# Tuning a nanobody against FeoA

The starting design is a 123-residue nanobody aimed at a bacterial FeoA domain protein, part of a ferrous iron transport system. It sits with its CDR2 and CDR3 loops and some of its framework against a target helix and the neighbouring loop and strands.

Target sequence: MSISLDRIPAGKIVRILRIEGGLRCRQCLADLGVLPGETIKIIRSAPFAGPILAEVNGTKFMLGRGMATKVIVEDID

Starting nanobody: EVQLVESGGGLVQPGGSLRLSCAASGFISSIAVMGWFRQAPGQEREFVALIFLKNDFTDYSDSARGRFTISRDNAKNTVYLQMNSLKPEDTGVYFCAAYPRDVFVYSIEGAYWGQGTQVTVSS

Here is the predicted structure of the unmutated complex.
């Protein structure tokens, strides 16, 4: 089951399947370590469509909701 | 210090198929990602497909998704691009790219490049 990252609740760890944005979107996300096959943890989600605090490979960063909608993830069991 | 040699390009009719190969040699132990870009005349080189060698995850451009498949042969350090349902818009020079671990993927700068192989889709 796959959904966009902006719909993942805080505290959850998911695996990145693909990026559905253009090349610039992919490049920006790649600079943060957000790449197909990596795992990403949602630390905090600001209310009212605010930015997401996330972590990949020990690096924390803020991700805007628009960018988060382009990151397609799956639940890890 | 890394050499990439593409092959498999050619002339094909619309709806046809081609399989591109990219053989990597030299100091290949540092390579983390391999893939394909293409360039039509007068255009910038554009992303087509990547494969992440750590876990074999793949990514495709919107134009490639569903038609092209990237894969690799671990034993021979070779990456393939199977191109199906080819369209005239796919015409261009296809370049193999290899990204070291410390280079930002999807960028043109810092990657190793092959010489390119011509793909022409025309009736």
């Amino acid at each position: 089951m796959s959904i966009s990252l902006d719909r993942i609740p805080a505290g959850k760890i998911v695996r990145i399947l693909r990026i559905e944005g253009g090349l610039r979107c992919r490049q920006c996300l790649a600079d943060l370590g957000v790449l197909p096959g990596e795992t990403i943890k949602i630390i905090r989600s600001a209310p009212f469509a605010g930015p997401i605090l996330a972590e990949v490979n020990g690096t924390k960063f803020m991700l805007g909701r628009g960018m988060a909608t382009k990151v397609i993830v799956e639940d890890i069991d | 210090e890394v050499q990439l040699v593409e092959s498999g390009g050619g002339l094909v009719q619309p709806g046809g198929s081609l399989r591109l190969s990219c053989a990597a040699s030299g100091f290949i132990s540092s390579i983390a990602v391999m893939g394909w870009f293409r360039q039509a005349p007068g255009q910038e080189r554009e992303f087509v497909a990547l494969i992440f060698l750590k876990n074999d995850f793949t990514d495709y451009s919107d134009s490639a998704r569903g038609r092209f498949t990237i894969s690799r042969d671990n034993a021979k350090n070779t990456v393939y691009l199977q191109m199906n349902s080819l369209k005239p818009e796919d015409t261009g020079v296809y370049f193999c790219a290899a990204y070291p671990r410390d280079v930002f993927v999807y960028s043109i700068e810092g990657a190793y490049w092959g010489q390119g192989t011509q793909v022409t889709v025309s009736s």

Numbering is sequential along each chain, not an antibody scheme. In CDR2, Phe52 and Phe57 flank the target's Pro36, while Lys54 and Asp59 form salt bridges with its Glu38 and Arg26, respectively. The binder's Phe47, Phe104 and Tyr106 lie along the helix.

Every structure and outcome here reflects a prediction model's view of the interface, not a laboratory measurement. Each variant is built on, and compared with, the best so far, called the working design.

## 1. Positions 52 and 59

Mutating phenylalanine 52 to methionine and aspartate 59 to valine is predicted to weaken binding. No reliable pose emerges. Valine cannot keep the salt bridge to the target's Arg26, a plausible cause, though neither mutation is tested alone.

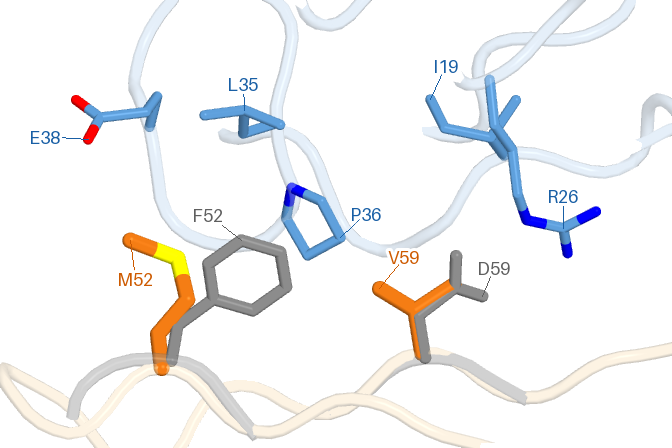
Met52 and Val59 overlaid on the earlier pose near target Arg26, Leu35 and Pro36, with old side chains gray, new ones orange and target residues blue. Here and below, any dashes link polar atoms that lie close in one sampled model; some don't hold up in repeat predictions, and the text doesn't count them.

## 2. Positions 33 and 103

With valine 33 changed to alanine and valine 103 to glycine, the predicted effect is positive. This becomes the working design. Neither position steadily touches the target before or after, and the binder's Phe104 eases off target Asp31, so contacts do not explain the gain.

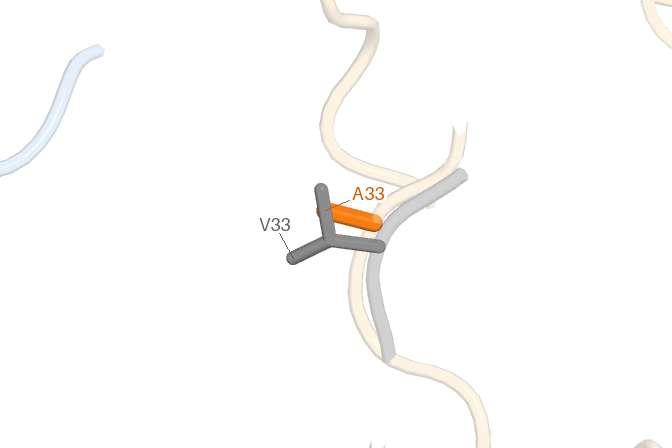
Valine 33 to alanine, with no target residue near enough to draw.

## 3. Positions 52 and 57

Phenylalanine 52 to arginine plus phenylalanine 57 to glutamate has a strongly negative predicted effect. In the working design, Phe52 covers the target's Leu35 and Pro36, and Phe57 its Arg15, Leu17, Pro36 and Gly37. The variant cannot be placed with confidence, probably because charges suit this largely nonpolar patch poorly.

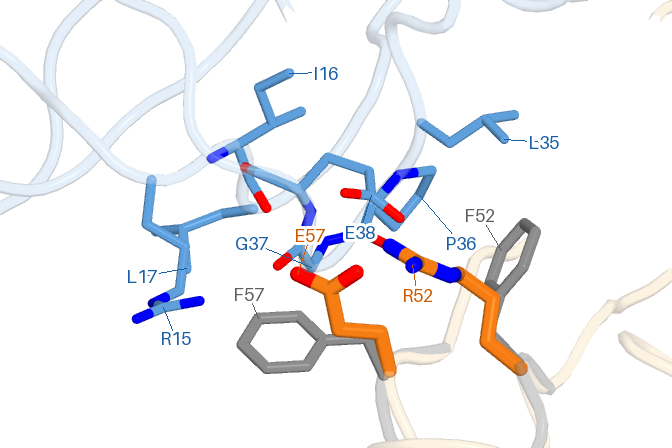
Arg52 and Glu57 overlaid on the earlier pose, near target Arg15, Leu17, Leu35 and Pro36.

## 4. Positions 58 and 107

For threonine 58 to alanine and serine 107 to aspartate, the predicted effect is neutral, and neither is kept. Position 58 still grazes the target's Leu17 and Pro36. Asp107 hydrogen-bonds to target Gln27, which serine only brushes, and the binder's Asp59 reaches Pro36, yet these extra contacts bring no clear benefit.

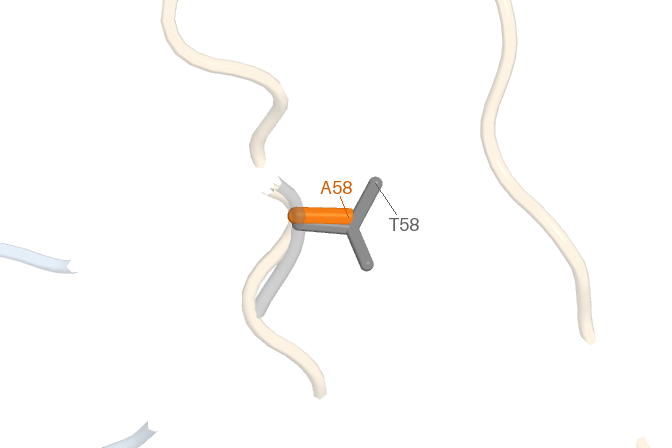
Threonine 58 to alanine, with no target residue in drawing range.

## 5. Positions 55, 57 and 106

The variant combining asparagine 55 to leucine, phenylalanine 57 to methionine and tyrosine 106 to asparagine underperforms in silico. It docks differently, with Leu55 on the target's Leu32, Met57 on its Cys28 and Met67, and Asn106 skimming its Arg44. Losing the rings that cover Pro36 and the helix may undo the original fit.

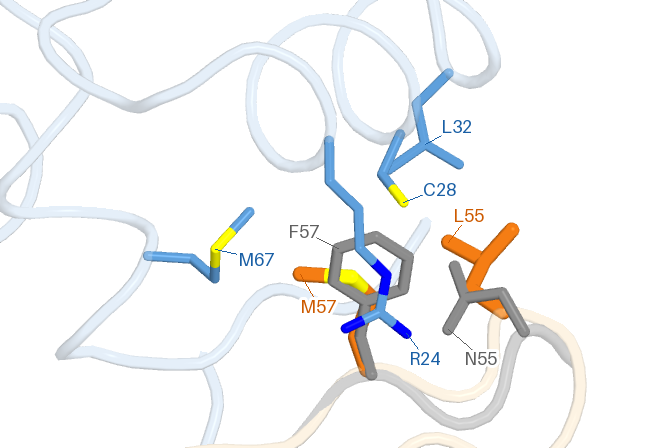
Leu55 and Met57 near target Cys28, Leu32 and Met67, with the old binder overlaid on the new pose.

## 6. Positions 52 and 57

Changing both phenylalanine 52 and phenylalanine 57 to arginine is predicted to weaken binding greatly. The model finds no dependable pose. Hydrophobic cover over the target's Pro36 is probably lost, and its Arg15 may repel the added positive charge.

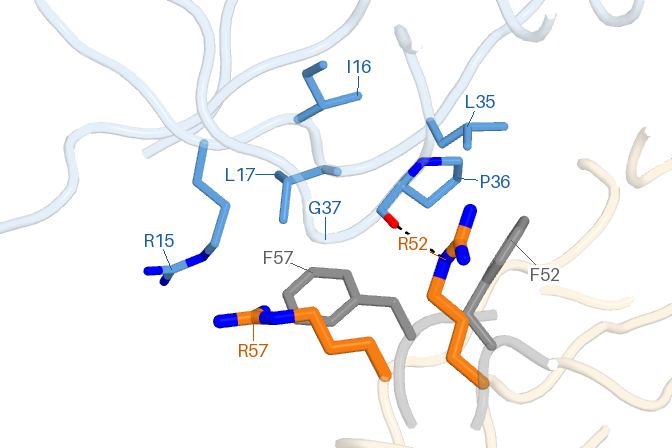
Arginines replacing Phe52 and Phe57, beside target Arg15, Leu17, Leu35 and Pro36.

## 7. Positions 52 and 107

The predicted effect of phenylalanine 52 to histidine with serine 107 to tyrosine is negative. Tyr107 settles against the target's Gln27 and hydrogen-bonds to its Asp31, but His52 hardly reaches its Leu35 and Pro36. The more polar ring seems a poor match for those greasy side chains.

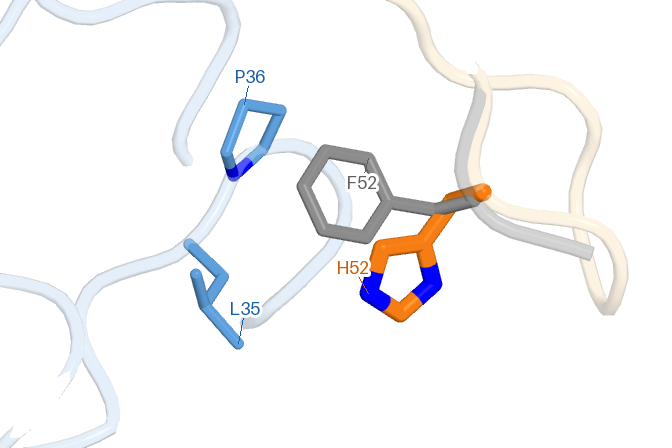
Phenylalanine 52 to histidine, beside target Leu35 and Pro36.

## 8. Positions 52 and 104

With phenylalanine 52 mutated to leucine and phenylalanine 104 to aspartate, the nanobody underperforms in silico. The pose shifts: position 52 trades the target's Leu35 and Pro36 for a glancing contact with its Met62. Position 104 loses its light touch on target Asp31, possibly through charge repulsion.

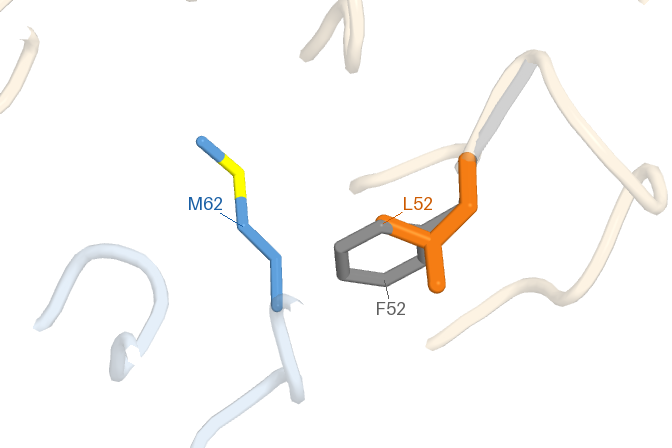
Leu52 near target Met62, with the old binder overlaid on the new pose.

## 9. Positions 54, 57 and 107

Together, lysine 54 to aspartate, phenylalanine 57 to isoleucine and serine 107 to threonine are predicted to weaken binding. Placement becomes uncertain. The target's Glu38 would face an acid instead of its salt-bridge partner, and its Leu17 and Pro36 would lose a flat ring. Either could matter.

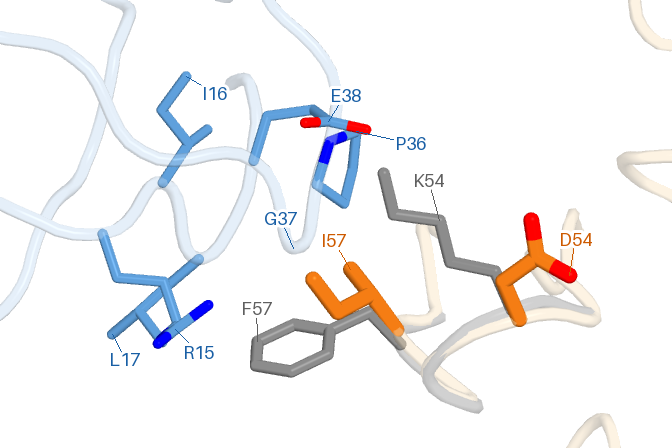
Asp54 and Ile57 overlaid on the earlier pose, near target Leu17, Pro36 and Glu38.

## 10. Positions 59 and 104

Aspartate 59 to glutamate with phenylalanine 104 to arginine has a negative predicted effect. Both charges look suitable, given the old residues' positions near target Arg26 and Asp31 respectively, yet no convincing pose results. The Arg26 salt bridge may be sensitive to side-chain length, or Arg104 may be responsible.

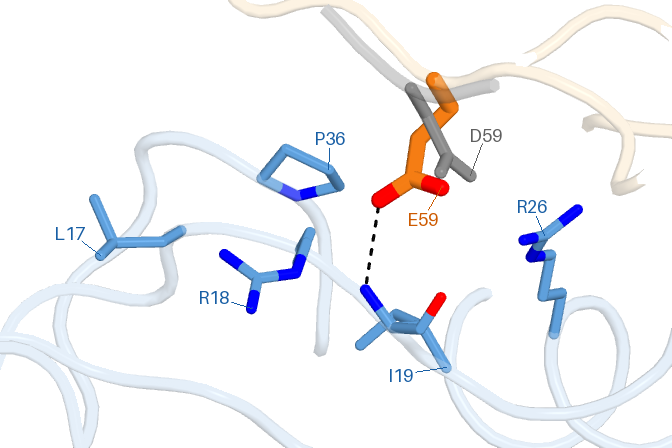
Aspartate 59 to glutamate, near target Arg18, Arg26 and Pro36.

## 11. Positions 56 and 101

The variant carrying aspartate 56 to glycine and arginine 101 to asparagine outperforms in silico, and both mutations join the working design. Neither site holds a steady target contact, before or after. The binder's Asp59 now rests against target Pro36, so a small loop adjustment may contribute.

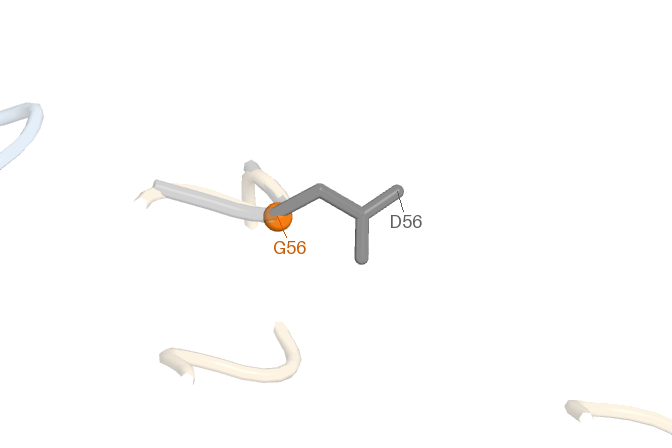
Aspartate 56 to glycine, with no target residue close enough to show.

## 12. Positions 57, 58 and 107

For phenylalanine 57 to isoleucine, threonine 58 to isoleucine and serine 107 to leucine, the predicted effect is negative. The nanobody relocates, leaving Ile57 on the target's Cys28, Ile58 without a steady partner and Leu107 brushing target Arg44. A branched side chain may be unable to replace Phe57 over target Pro36 and Gly37.

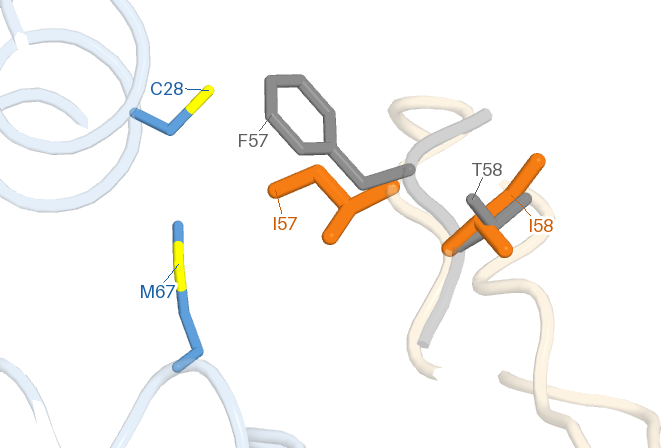
Ile57 and Ile58 with target Cys28 and Met67, the old binder overlaid on the new pose.

## 13. Positions 57 and 102

Mutating phenylalanine 57 to glutamine and aspartate 102 to proline is predicted to weaken binding sharply. No trustworthy pose remains. Asp102 has no steady target contact to lose, which points toward the missing ring, although proline could also distort CDR3.

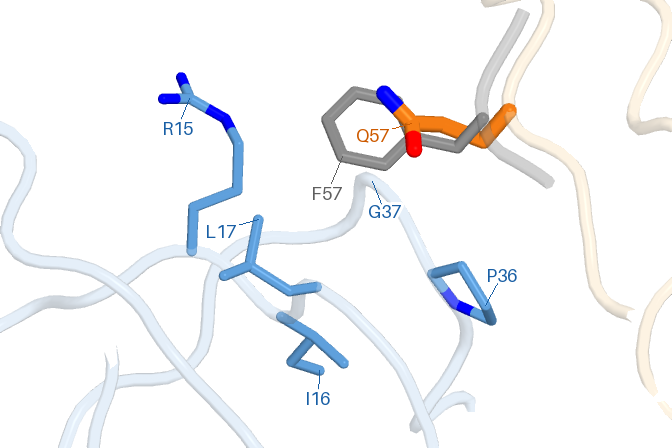
Phenylalanine 57 to glutamine, near target Arg15, Leu17, Pro36 and Gly37.

## 14. Positions 57 and 59

Phenylalanine 57 to valine with aspartate 59 to arginine underperforms by a wide margin in silico. In a new pose, both residues meet the target's Asn57, and Arg59 pairs with its Glu38. Reversing the charge opposite target Arg26 while shrinking the cover over Pro36 likely disfavors the original arrangement.

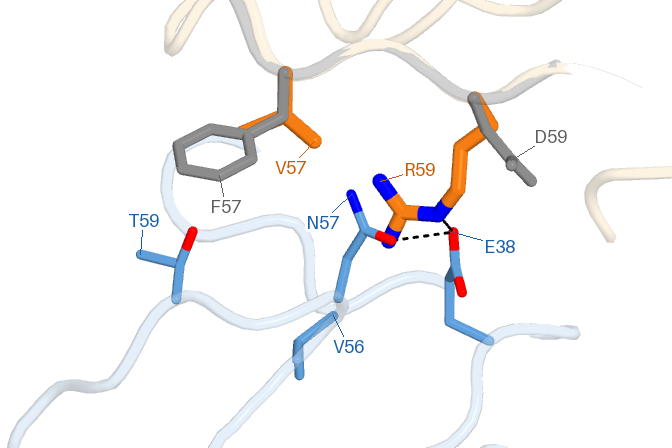
Val57 and Arg59 near target Glu38 and Asn57, with the old binder overlaid on the new pose.

## 15. Positions 54 and 104

When lysine 54 goes to isoleucine and phenylalanine 104 to valine, the predicted effect is strongly negative. Val104 grazes the target's Asp31 much as phenylalanine does. Ile54, however, loses the salt bridge to target Glu38, making it the likelier cause.

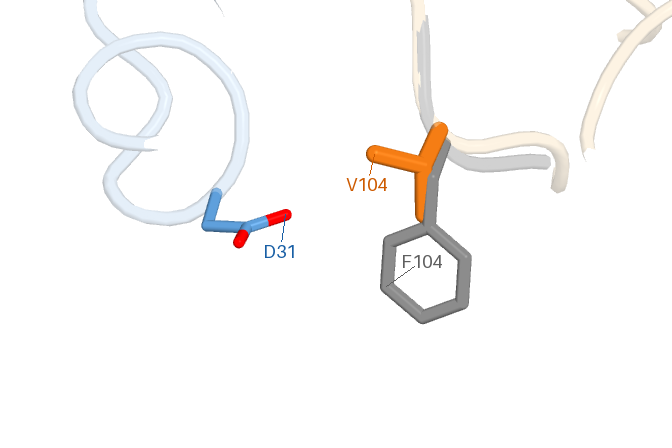
Phenylalanine 104 to valine, beside target Asp31.

## 16. Positions 104 and 106

Phenylalanine 104 to proline and tyrosine 106 to isoleucine are predicted to weaken binding substantially. Tyr106 normally spans the target's Leu23, Arg26, Ala30 and Leu35, with a backbone hydrogen bond to Gln27. In the variant's different pose, Ile106 meets target Arg44 and Pro104 has no steady contact. Isoleucine probably lacks the reach to cover the helix, and proline may reshape the loop.

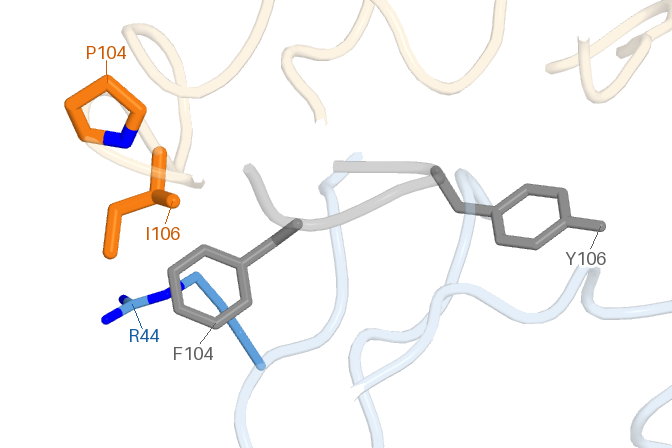
Pro104 and Ile106 with target Arg44, the old binder overlaid on the new pose.

## 17. Positions 52, 57 and 102

The variant with phenylalanine 52 to methionine, phenylalanine 57 to glutamine and aspartate 102 to proline underperforms heavily in silico. Met52 preserves contact with the target's Leu35 and Pro36, and Pro102 skims its Ala30 and Leu35. Gln57 keeps target Pro36 and Gly37 but loses Arg15 and Leu17, suggesting that reaching this strand matters.

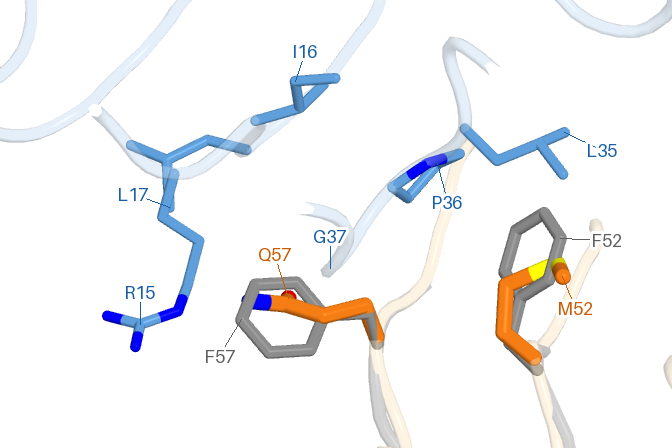
Met52 and Gln57 replacing phenylalanines, near target Arg15, Leu17, Leu35 and Pro36.

## 18. Positions 52, 54 and 108

Combining phenylalanine 52 to methionine, lysine 54 to arginine and isoleucine 108 to leucine is predicted to strengthen binding, and all three are kept. Met52 retains the target's Leu35 and Pro36, Arg54 maintains the salt bridge to its Glu38, and Leu108 brushes its Leu23 as well as Gln27. The binder's Asn55 gains a hydrogen bond to the Pro36 backbone as Asp59 leaves that proline. These swaps may refine the fit while preserving its chemistry, but none can be credited alone.

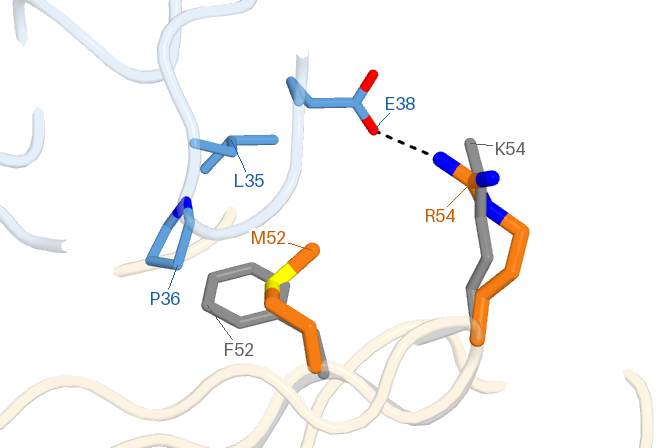
Phenylalanine 52 to methionine and lysine 54 to arginine, beside target Leu35, Pro36 and Glu38.

## The final design

Variant 18, which also carries the mutations from variants 2 and 11, is the best overall. It far outperforms the starting design in silico, with moderate confidence in its predicted interface.

Final sequence: EVQLVESGGGLVQPGGSLRLSCAASGFISSIAAMGWFRQAPGQEREFVALIMLRNGFTDYSDSARGRFTISRDNAKNTVYLQMNSLKPEDTGVYFCAAYPNDGFVYSLEGAYWGQGTQVTVSS

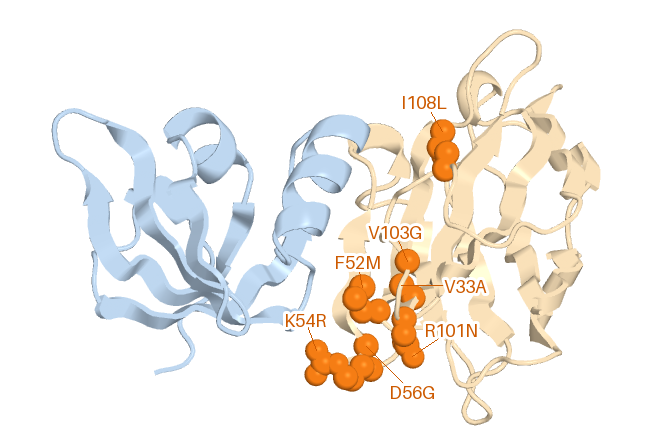
The final complex, with the target pale blue, the binder pale orange and side chains that differ from the start as orange spheres.

## What this target wants

Because mutations always come in groups here, preferences at single positions are inferences. The predictions favor nonpolar cover around the target's Pro36, from phenylalanine at binder position 57 and phenylalanine or methionine at 52. They also favor keeping the binder's Tyr106 across the helix, where the untested framework residues Phe37 and Phe47 meet target Leu23. Every variant replacing Phe57 or Tyr106 fares worse.

Around that core, the predictions favor matched charges: lysine or arginine at 54 for target Glu38, and aspartate at 59 for target Arg26. Smaller side chains at the noncontacting binder positions 33, 56, 101 and 103 help in the pairs tried, whereas added contacts at 107 bring no net gain. The changes to avoid, on these predictions, are polar or charged residues at 52 and 57, loss of the rings at 57 and 106, and removal or reversal of the charges at 54 and 59.